The target is Mini-ribonuclease 3 from Clostridiaceae.

Target sequence: MLDNLLFKELNQKEARLLNPLQLALIGDGVYEVFIRNYILFENRGLSAHKLHVKAITYVKAHAQSQIMKALEELLTEDETYIYKRGRNAKSGTVPKNADVVEYRTATGFEALIGYLYLTNQKERLSEILLKTIEVKE

Starting minibinder sequence: MSIKEKLREWLAEEFSIKDMKALYLIFKNDLEKFEYFVKGVLEEFMEENGGNLSKEQLKELAKVFLEEAEEKYYENQ

Co-folded model of the target and the binder:
């Protein structure tokens, strides 16, 4: 159906029509690939098991929530809108033992990443993702 | 040196203080989930020490792993 599904670009209007949980689904994957690449290239001698453990410290809801708290002041109006839609999206379930505020903040972060990816905002996406490393470090 | 002491030294070599603090924060309330999560790493540790990881050792060593993470979390607050 799509010729280049991995890099299919939506305009911003199309992307804003997506359910924010759909944006977060994509953003979760994009962020995890970025983090796994970062961890791999910083730790080329480590086994896949060790890389897996190191990567979770960045992708869990708590970590994403802390990252987003540091980034909120840096967002454009458009990005803030997307973030808030994701943060405020109603989820049927919150993971067991999860902090609801942290989980919703992390969902907003993932929606933002998904939005930037699907609209092909490469420079901004890279800037935000690199900032997440700086905040975590 | 006991296997537990070997594990603590090995963890200090393989994971940063930041890694350990984050692991404690994520898993402090769910040891069973932590056991599942670190099983592969502990299997590698046991293989390096000439052994295999039994179910009993998984529970024991995962507990030591999380305790070490806890120590790093509070020691470096």
């Amino acid at each position: 159906m799509l010729d280049n599904l991995l890099f299919k670009e939506l305009n911003q209007k199309e992307a804003r029509l997506l359910n924010p949980l759909q944006l977060a689904l994509i953003g979760d994957g994009v962020y995890e690939v970025f983090i796994r690449n970062y961890i791999l290239f910083e730790n080329r001698g480590l086994s896949a098991h060790k890389l897996h453990v190191k990567a979770i410290t960045y992708v869990k809801a708590h970590a994403q929530s802390q990252i987003m708290k540091a980034l909120e002041e840096l967002l454009t109006e458009d990005e803030t809108y997307i973030y808030k839609r994701g943060r405020n999206a109603k989820s049927g379930t919150v993971p067991k033992n999860a902090d609801v505020v942290e989980y919703r903040t992390a969902t907003g972060f993932e929606a933002l990443i998904g939005y930037l990816y699907l609209t092909n905002q490469k420079e901004r996406l890279s800037e935000i993702l690199l900032k997440t490393i700086e905040v975590k470090e | 040196m006991s296997i537990k002491e070997k594990l603590r030294e090995w963890l200090a070599e393989e994971f940063s203080i930041k890694d350990m603090k984050a692991l404690y924060l994520i898993f402090k309330n769910d040891l069973e989930k932590f056991e599942y999560f670190v099983k592969g790493v502990l299997e590698e540790f046991m293989e390096e020490n000439g052994g295999n990881l039994s179910k009993e050792q998984l529970k024991e060593l995962a507990k030591v792993f999380l305790e070490e993470a806890e120590e790093k979390y509070y020691e470096n607050q």

All structures and binding outcomes here are computational predictions, not measurements.

## Design 1: F27E and G40N

The first design combines F27E in binder helix 2 with G40N in helix 3. The starting binder has no reliable placement on the target, so neither residue has assignable contacts. With these mutations, the binder is predicted to grip the target worse. It still cannot be placed, leaving the decline unexplained, and the starting sequence remains the incumbent.

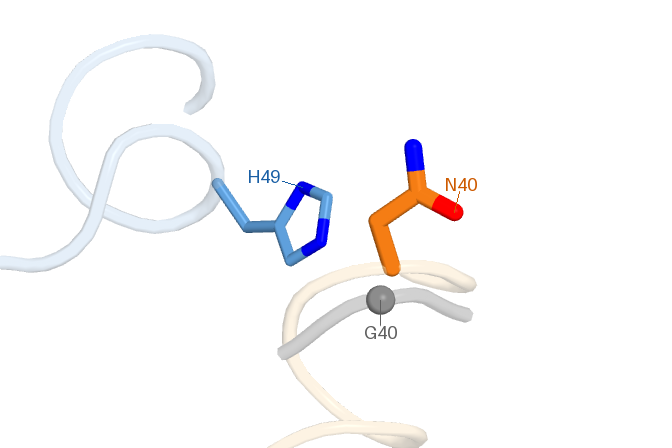
G40N near target His49, with the old residue in gray, the new in orange and the target's in blue. Each close-up shows one of several predicted models, with close polar atoms joined by dashes; the description keeps to bonds found in a majority of the models.

## Design 2: F37E

F37E replaces a helix 3 phenylalanine, likewise without defined contacts. If this mutation is made, the binder is expected to bind far better, and it becomes the incumbent. A well-defined complex emerges, with Glu37 hydrogen-bonding to target His52 and resting against Ile56. This directional bond, unavailable to a phenyl ring, may help fix the binder's orientation.

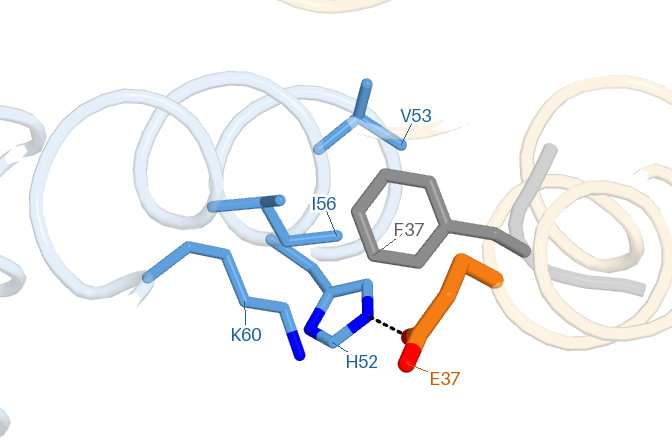
F37E beside target His52, Val53, Ile56 and Lys60.

## Design 3: V41K

V41K alters a helix 3 valine lying against target His49 and Lys50. The prediction classifies it as strongly affinity-reducing, and Val41 stays. The binder loses its defined placement, plausibly because a long cationic side chain is poorly tolerated beside target Lys50.

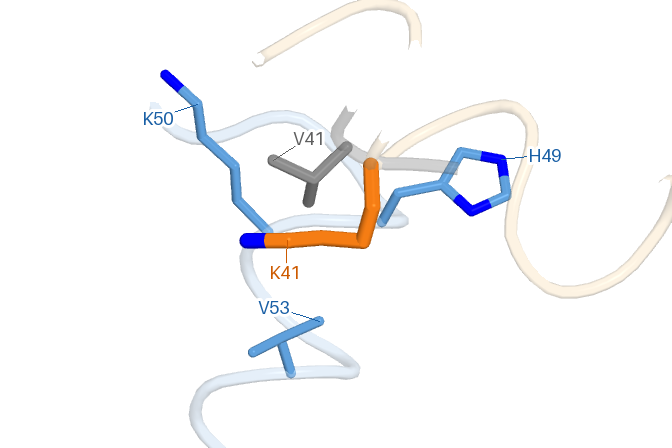
V41K beside target His49, Lys50 and Val53.

## Design 4: K18E

K18E reverses the charge of a helix 2 residue that grazes target Lys136 and Glu137. In predicted binding, this design outperforms the incumbent and replaces it. Glu18 makes no lasting contact, but target Lys54 gains a backbone hydrogen bond with binder Glu14 and packing from binder Phe15. The benefit seems indirect, perhaps reflecting less repulsion near the target's lysines.

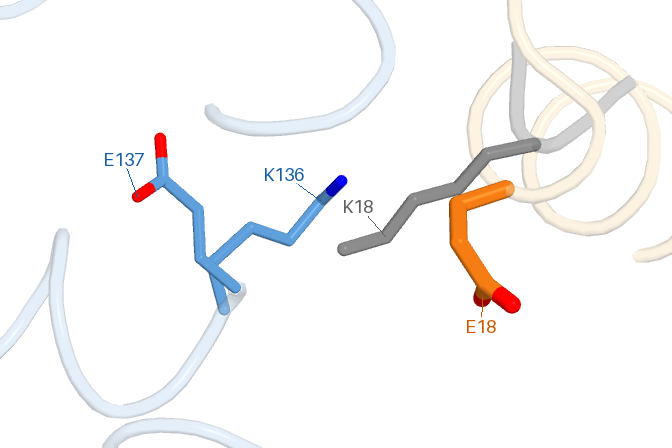
K18E near target Lys136 and Glu137.

## Design 5: F27V

F27V shrinks a helix 2 side chain that rests on target Ile56. With valine here, the modelled grip is far worse, and the mutation is discarded. No dependable binding arrangement remains, suggesting that valine lacks the reach and surface the ring offers to Ile56.

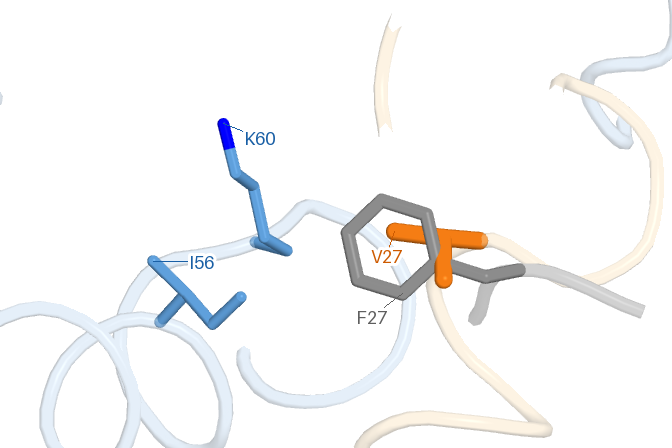
F27V beside target Ile56 and Lys60.

## Design 6: F27Y and F65W

F27Y adds a hydroxyl to the ring touching target Ile56, while F65W enlarges a helix 4 residue with no persistent target contact. If both are made, the binder is predicted to bind better, and both are carried forward. Tyr27 preserves the Ile56 contact, and Trp65 reaches target Val53. The larger indole may extend the hydrophobic interface, although the two contributions cannot be separated.

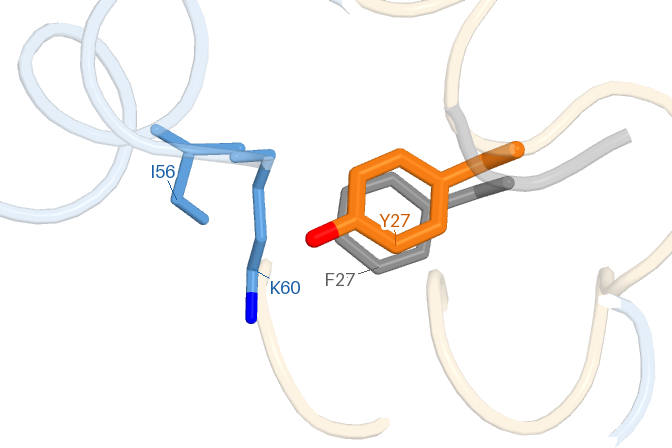
F27Y beside target Ile56 and Lys60.

## Design 7: V41Y

V41Y introduces an aromatic ring where the binder's valine now meets target His49, Lys50 and Val53. The mutant is computed to be strongly affinity-reducing and is set aside. The complex becomes poorly defined, as it does with lysine here, which suggests a snug site that accommodates only a compact side chain.

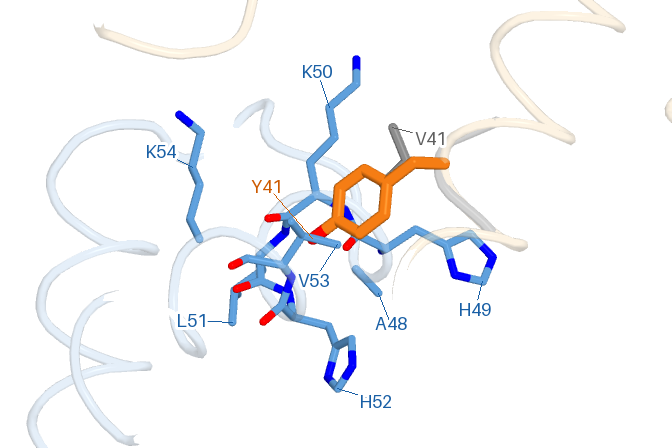
V41Y, overlaid on the incumbent's pose, beside the target stretch from Ala48 to Lys54.

## Design 8: Y27E and E44Q

Y27E removes the ring on target Ile56, and E44Q neutralizes a helix 3 glutamate that hydrogen-bonds to target Ser47 and leans on His49. The pair falls far below the incumbent in predicted binding and is dropped. The binder can no longer be positioned reliably. Loss of aromatic packing would agree with F27V, but the glutamine may also contribute.

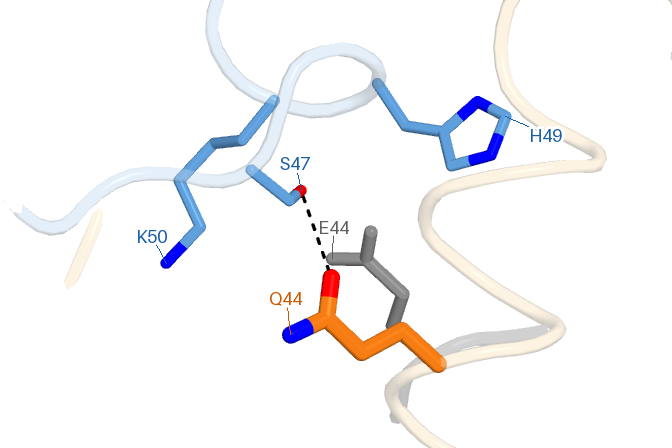
E44Q beside target Ser47, His49 and Lys50.

## Design 9: L23Q

L23Q puts an amide in helix 2, where leucine contacts target Val53 and Thr57. With glutamine, the binder is expected to hold the target far less well, so leucine stays. Gln23 touches only Thr57. Nearby, binder Ala22 loses target Thr57, binder Leu25 loses target His62, and binder Ile26 trades target Ile56 for Thr57. A polar group in this hydrophobic patch appears to shift the helix.

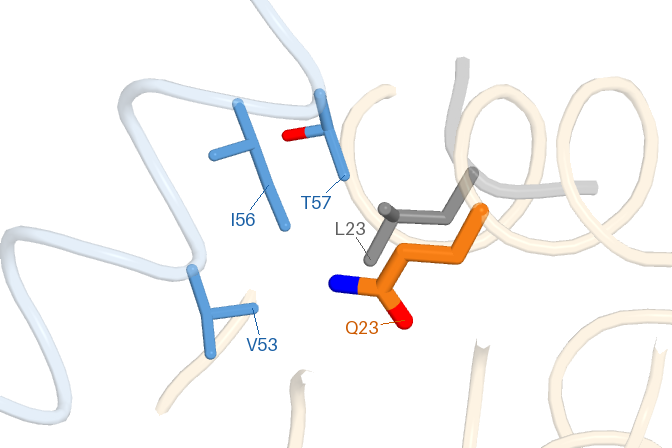
L23Q beside target Val53, Ile56 and Thr57.

## Design 10: I26L

I26L moves the branch point of a helix 2 side chain touching target Ile56, Lys60 and His62. If this exchange is made, predicted binding is far worse, and the incumbent stands. Leu26 keeps Ile56 and Lys60 but loses His62. Since the isomers are similar in size and hydrophobicity, shape is the likely cause.

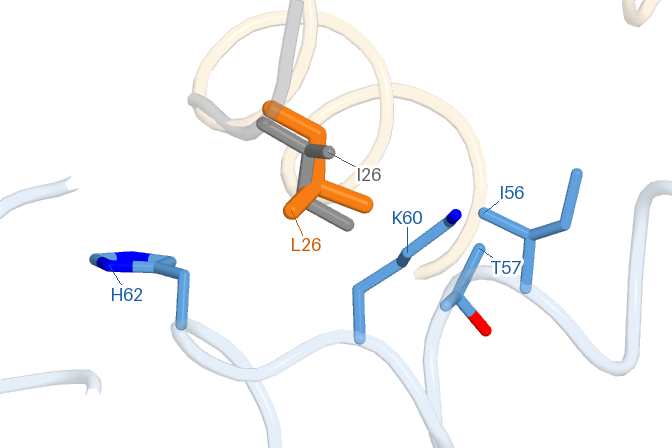
I26L beside target Ile56, Thr57, Lys60 and His62.

## Design 11: L23V

L23V shortens the binder leucine spanning target Val53 and Thr57. The model classes this mutant as sharply affinity-reducing, and it is not retained. Its position on the target becomes uncertain. Together with L23Q, this implies that the site needs leucine's length as well as its nonpolar character.

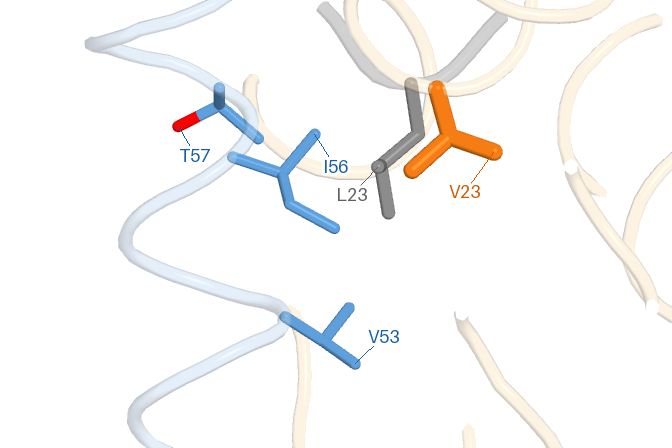
L23V beside target Val53, Ile56 and Thr57.

## Design 12: A22E

A22E places an acid in helix 2, where alanine touches target Thr57. This design underperforms the incumbent in the prediction and is rejected. Glu22 still contacts only Thr57, so it may pay for partly desolvating a charge without gaining a partner.

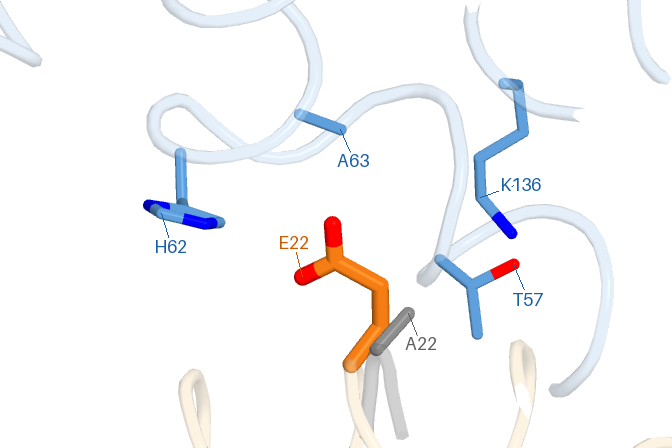
A22E near target Thr57, His62, Ala63 and Lys136.

## Design 13: A22M

A22M gives the same position, against target Thr57, a long nonpolar side chain. With methionine, the binder is predicted to grip better and becomes the incumbent. Met22 keeps Thr57 and adds target His62, Ala63 and Lys136. Its flexible chain probably covers surface beyond alanine's reach without burying a charge.

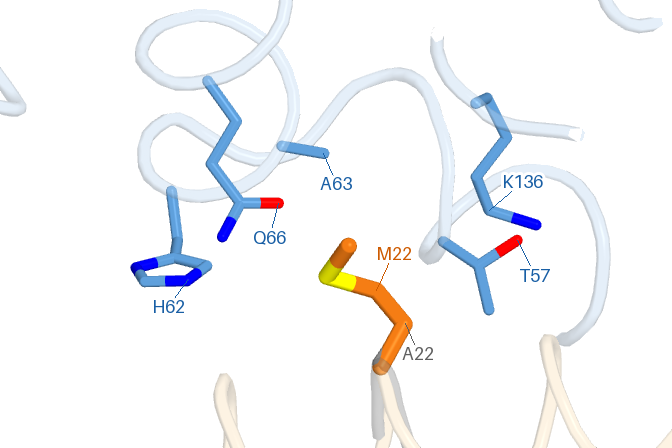
A22M near target Thr57, His62, Ala63, Gln66 and Lys136.

## Design 14: F15E and N29K

F15E and N29K alter binder loop residues: Phe15 lies against target Val53 and Lys54, while Asn29 only brushes target Asn97. If both are made, binding is expected to be far worse, and neither is kept. Neither new residue holds a target contact. Binder Asp19 gains contact with target Thr57, but binder Glu14 loses its packing and salt bridge with target Lys50 and its backbone hydrogen bond to Lys54. Removal of the ring is the likelier cause, though this pair cannot establish it.

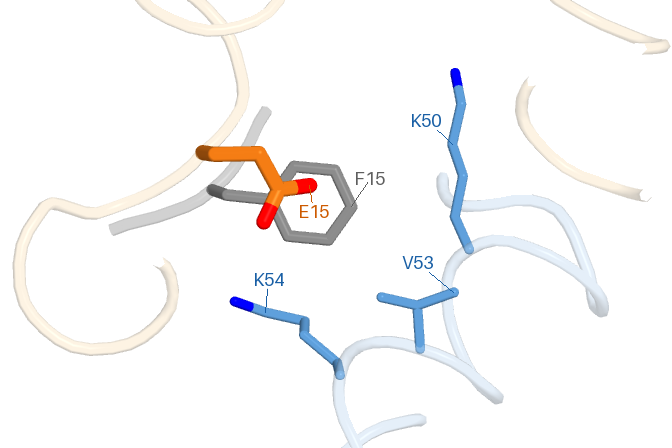
F15E beside target Lys50, Val53 and Lys54.

## Design 15: F15V

F15V alone replaces the ring on target Val53 and Lys54 with a smaller hydrophobe. It is predicted to be strongly affinity-reducing, so Phe15 remains. Val15 has no sustained contact, binder Glu14 again loses the same interactions, and binder Asp19 touches and hydrogen-bonds to target Thr57. The recurrence suggests that the ring both anchors the loop and positions its neighbor.

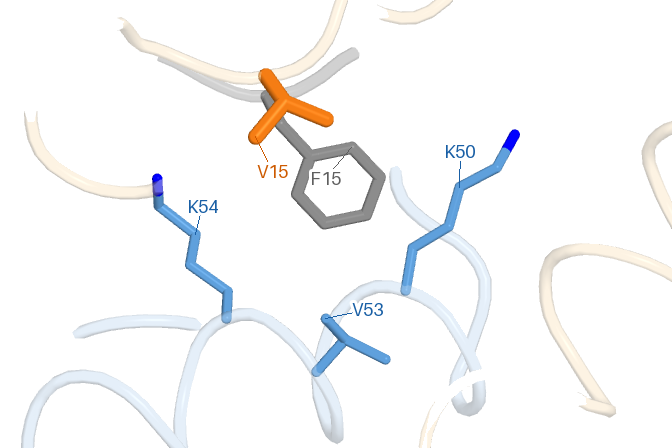
F15V beside target Lys50, Val53 and Lys54.

## Design 16: M22N

M22N substitutes a short amide for the binder methionine contacting target Thr57, His62, Ala63 and Lys136. In modelled binding, it trails the incumbent by a wide margin and is discarded. Asn22 retains only Thr57, consistent with a site that rewards length and nonpolar character together.

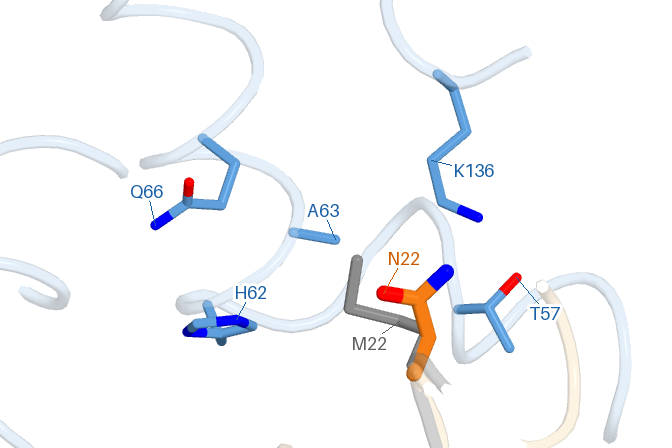
M22N near target Thr57, His62, Ala63, Gln66 and Lys136.

## What the target asks of a binder

The best design overall is design 13, which carries K18E, A22M, F27Y, F37E and F65W. It forms a confidently modelled complex and is predicted to bind far better than the starting binder.

Final sequence: MSIKEKLREWLAEEFSIEDMKMLYLIYKNDLEKFEYEVKGVLEEFMEENGGNLSKEQLKELAKVWLEEAEEKYYENQ

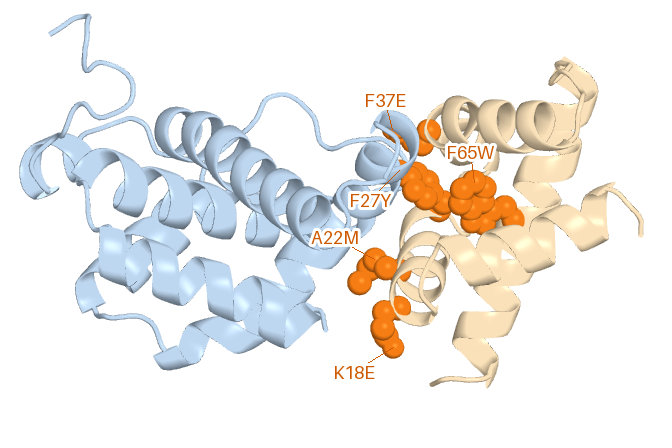
The final complex, with the target in pale blue, the binder in pale orange and the mutated side chains as orange spheres.

The predictions favor closely fitted hydrophobic side chains around target Val53, Ile56 and Thr57. On the binder, these are aromatic rings at positions 15 and 27, leucine at 23, isoleucine at 26 and a compact valine at 41, with Val38 and Trp65 also meeting target Val53. A long, nonpolar residue at binder position 22 extends this surface toward target His62 and Ala63.

Around that core, the favored design places acids against polar and basic groups. Binder Glu37, whose introduction first yields a defined complex, hydrogen-bonds to target His52, and binder Glu44 to target Ser47. Salt bridges join binder Glu14 to target Lys50, and binder Asp19 to target Lys54 and Lys136. Glutamate is also preferred to lysine at binder position 18, despite lacking a steady partner.

The predictions disfavor removing the binder's rings at 15 or 27, placing polar residues at 22 or 23, shortening Leu23, and enlarging Val41. Even the conservative exchange of Ile26 for leucine is costly in the model, so this surface appears to select for side-chain shape as well as hydrophobicity.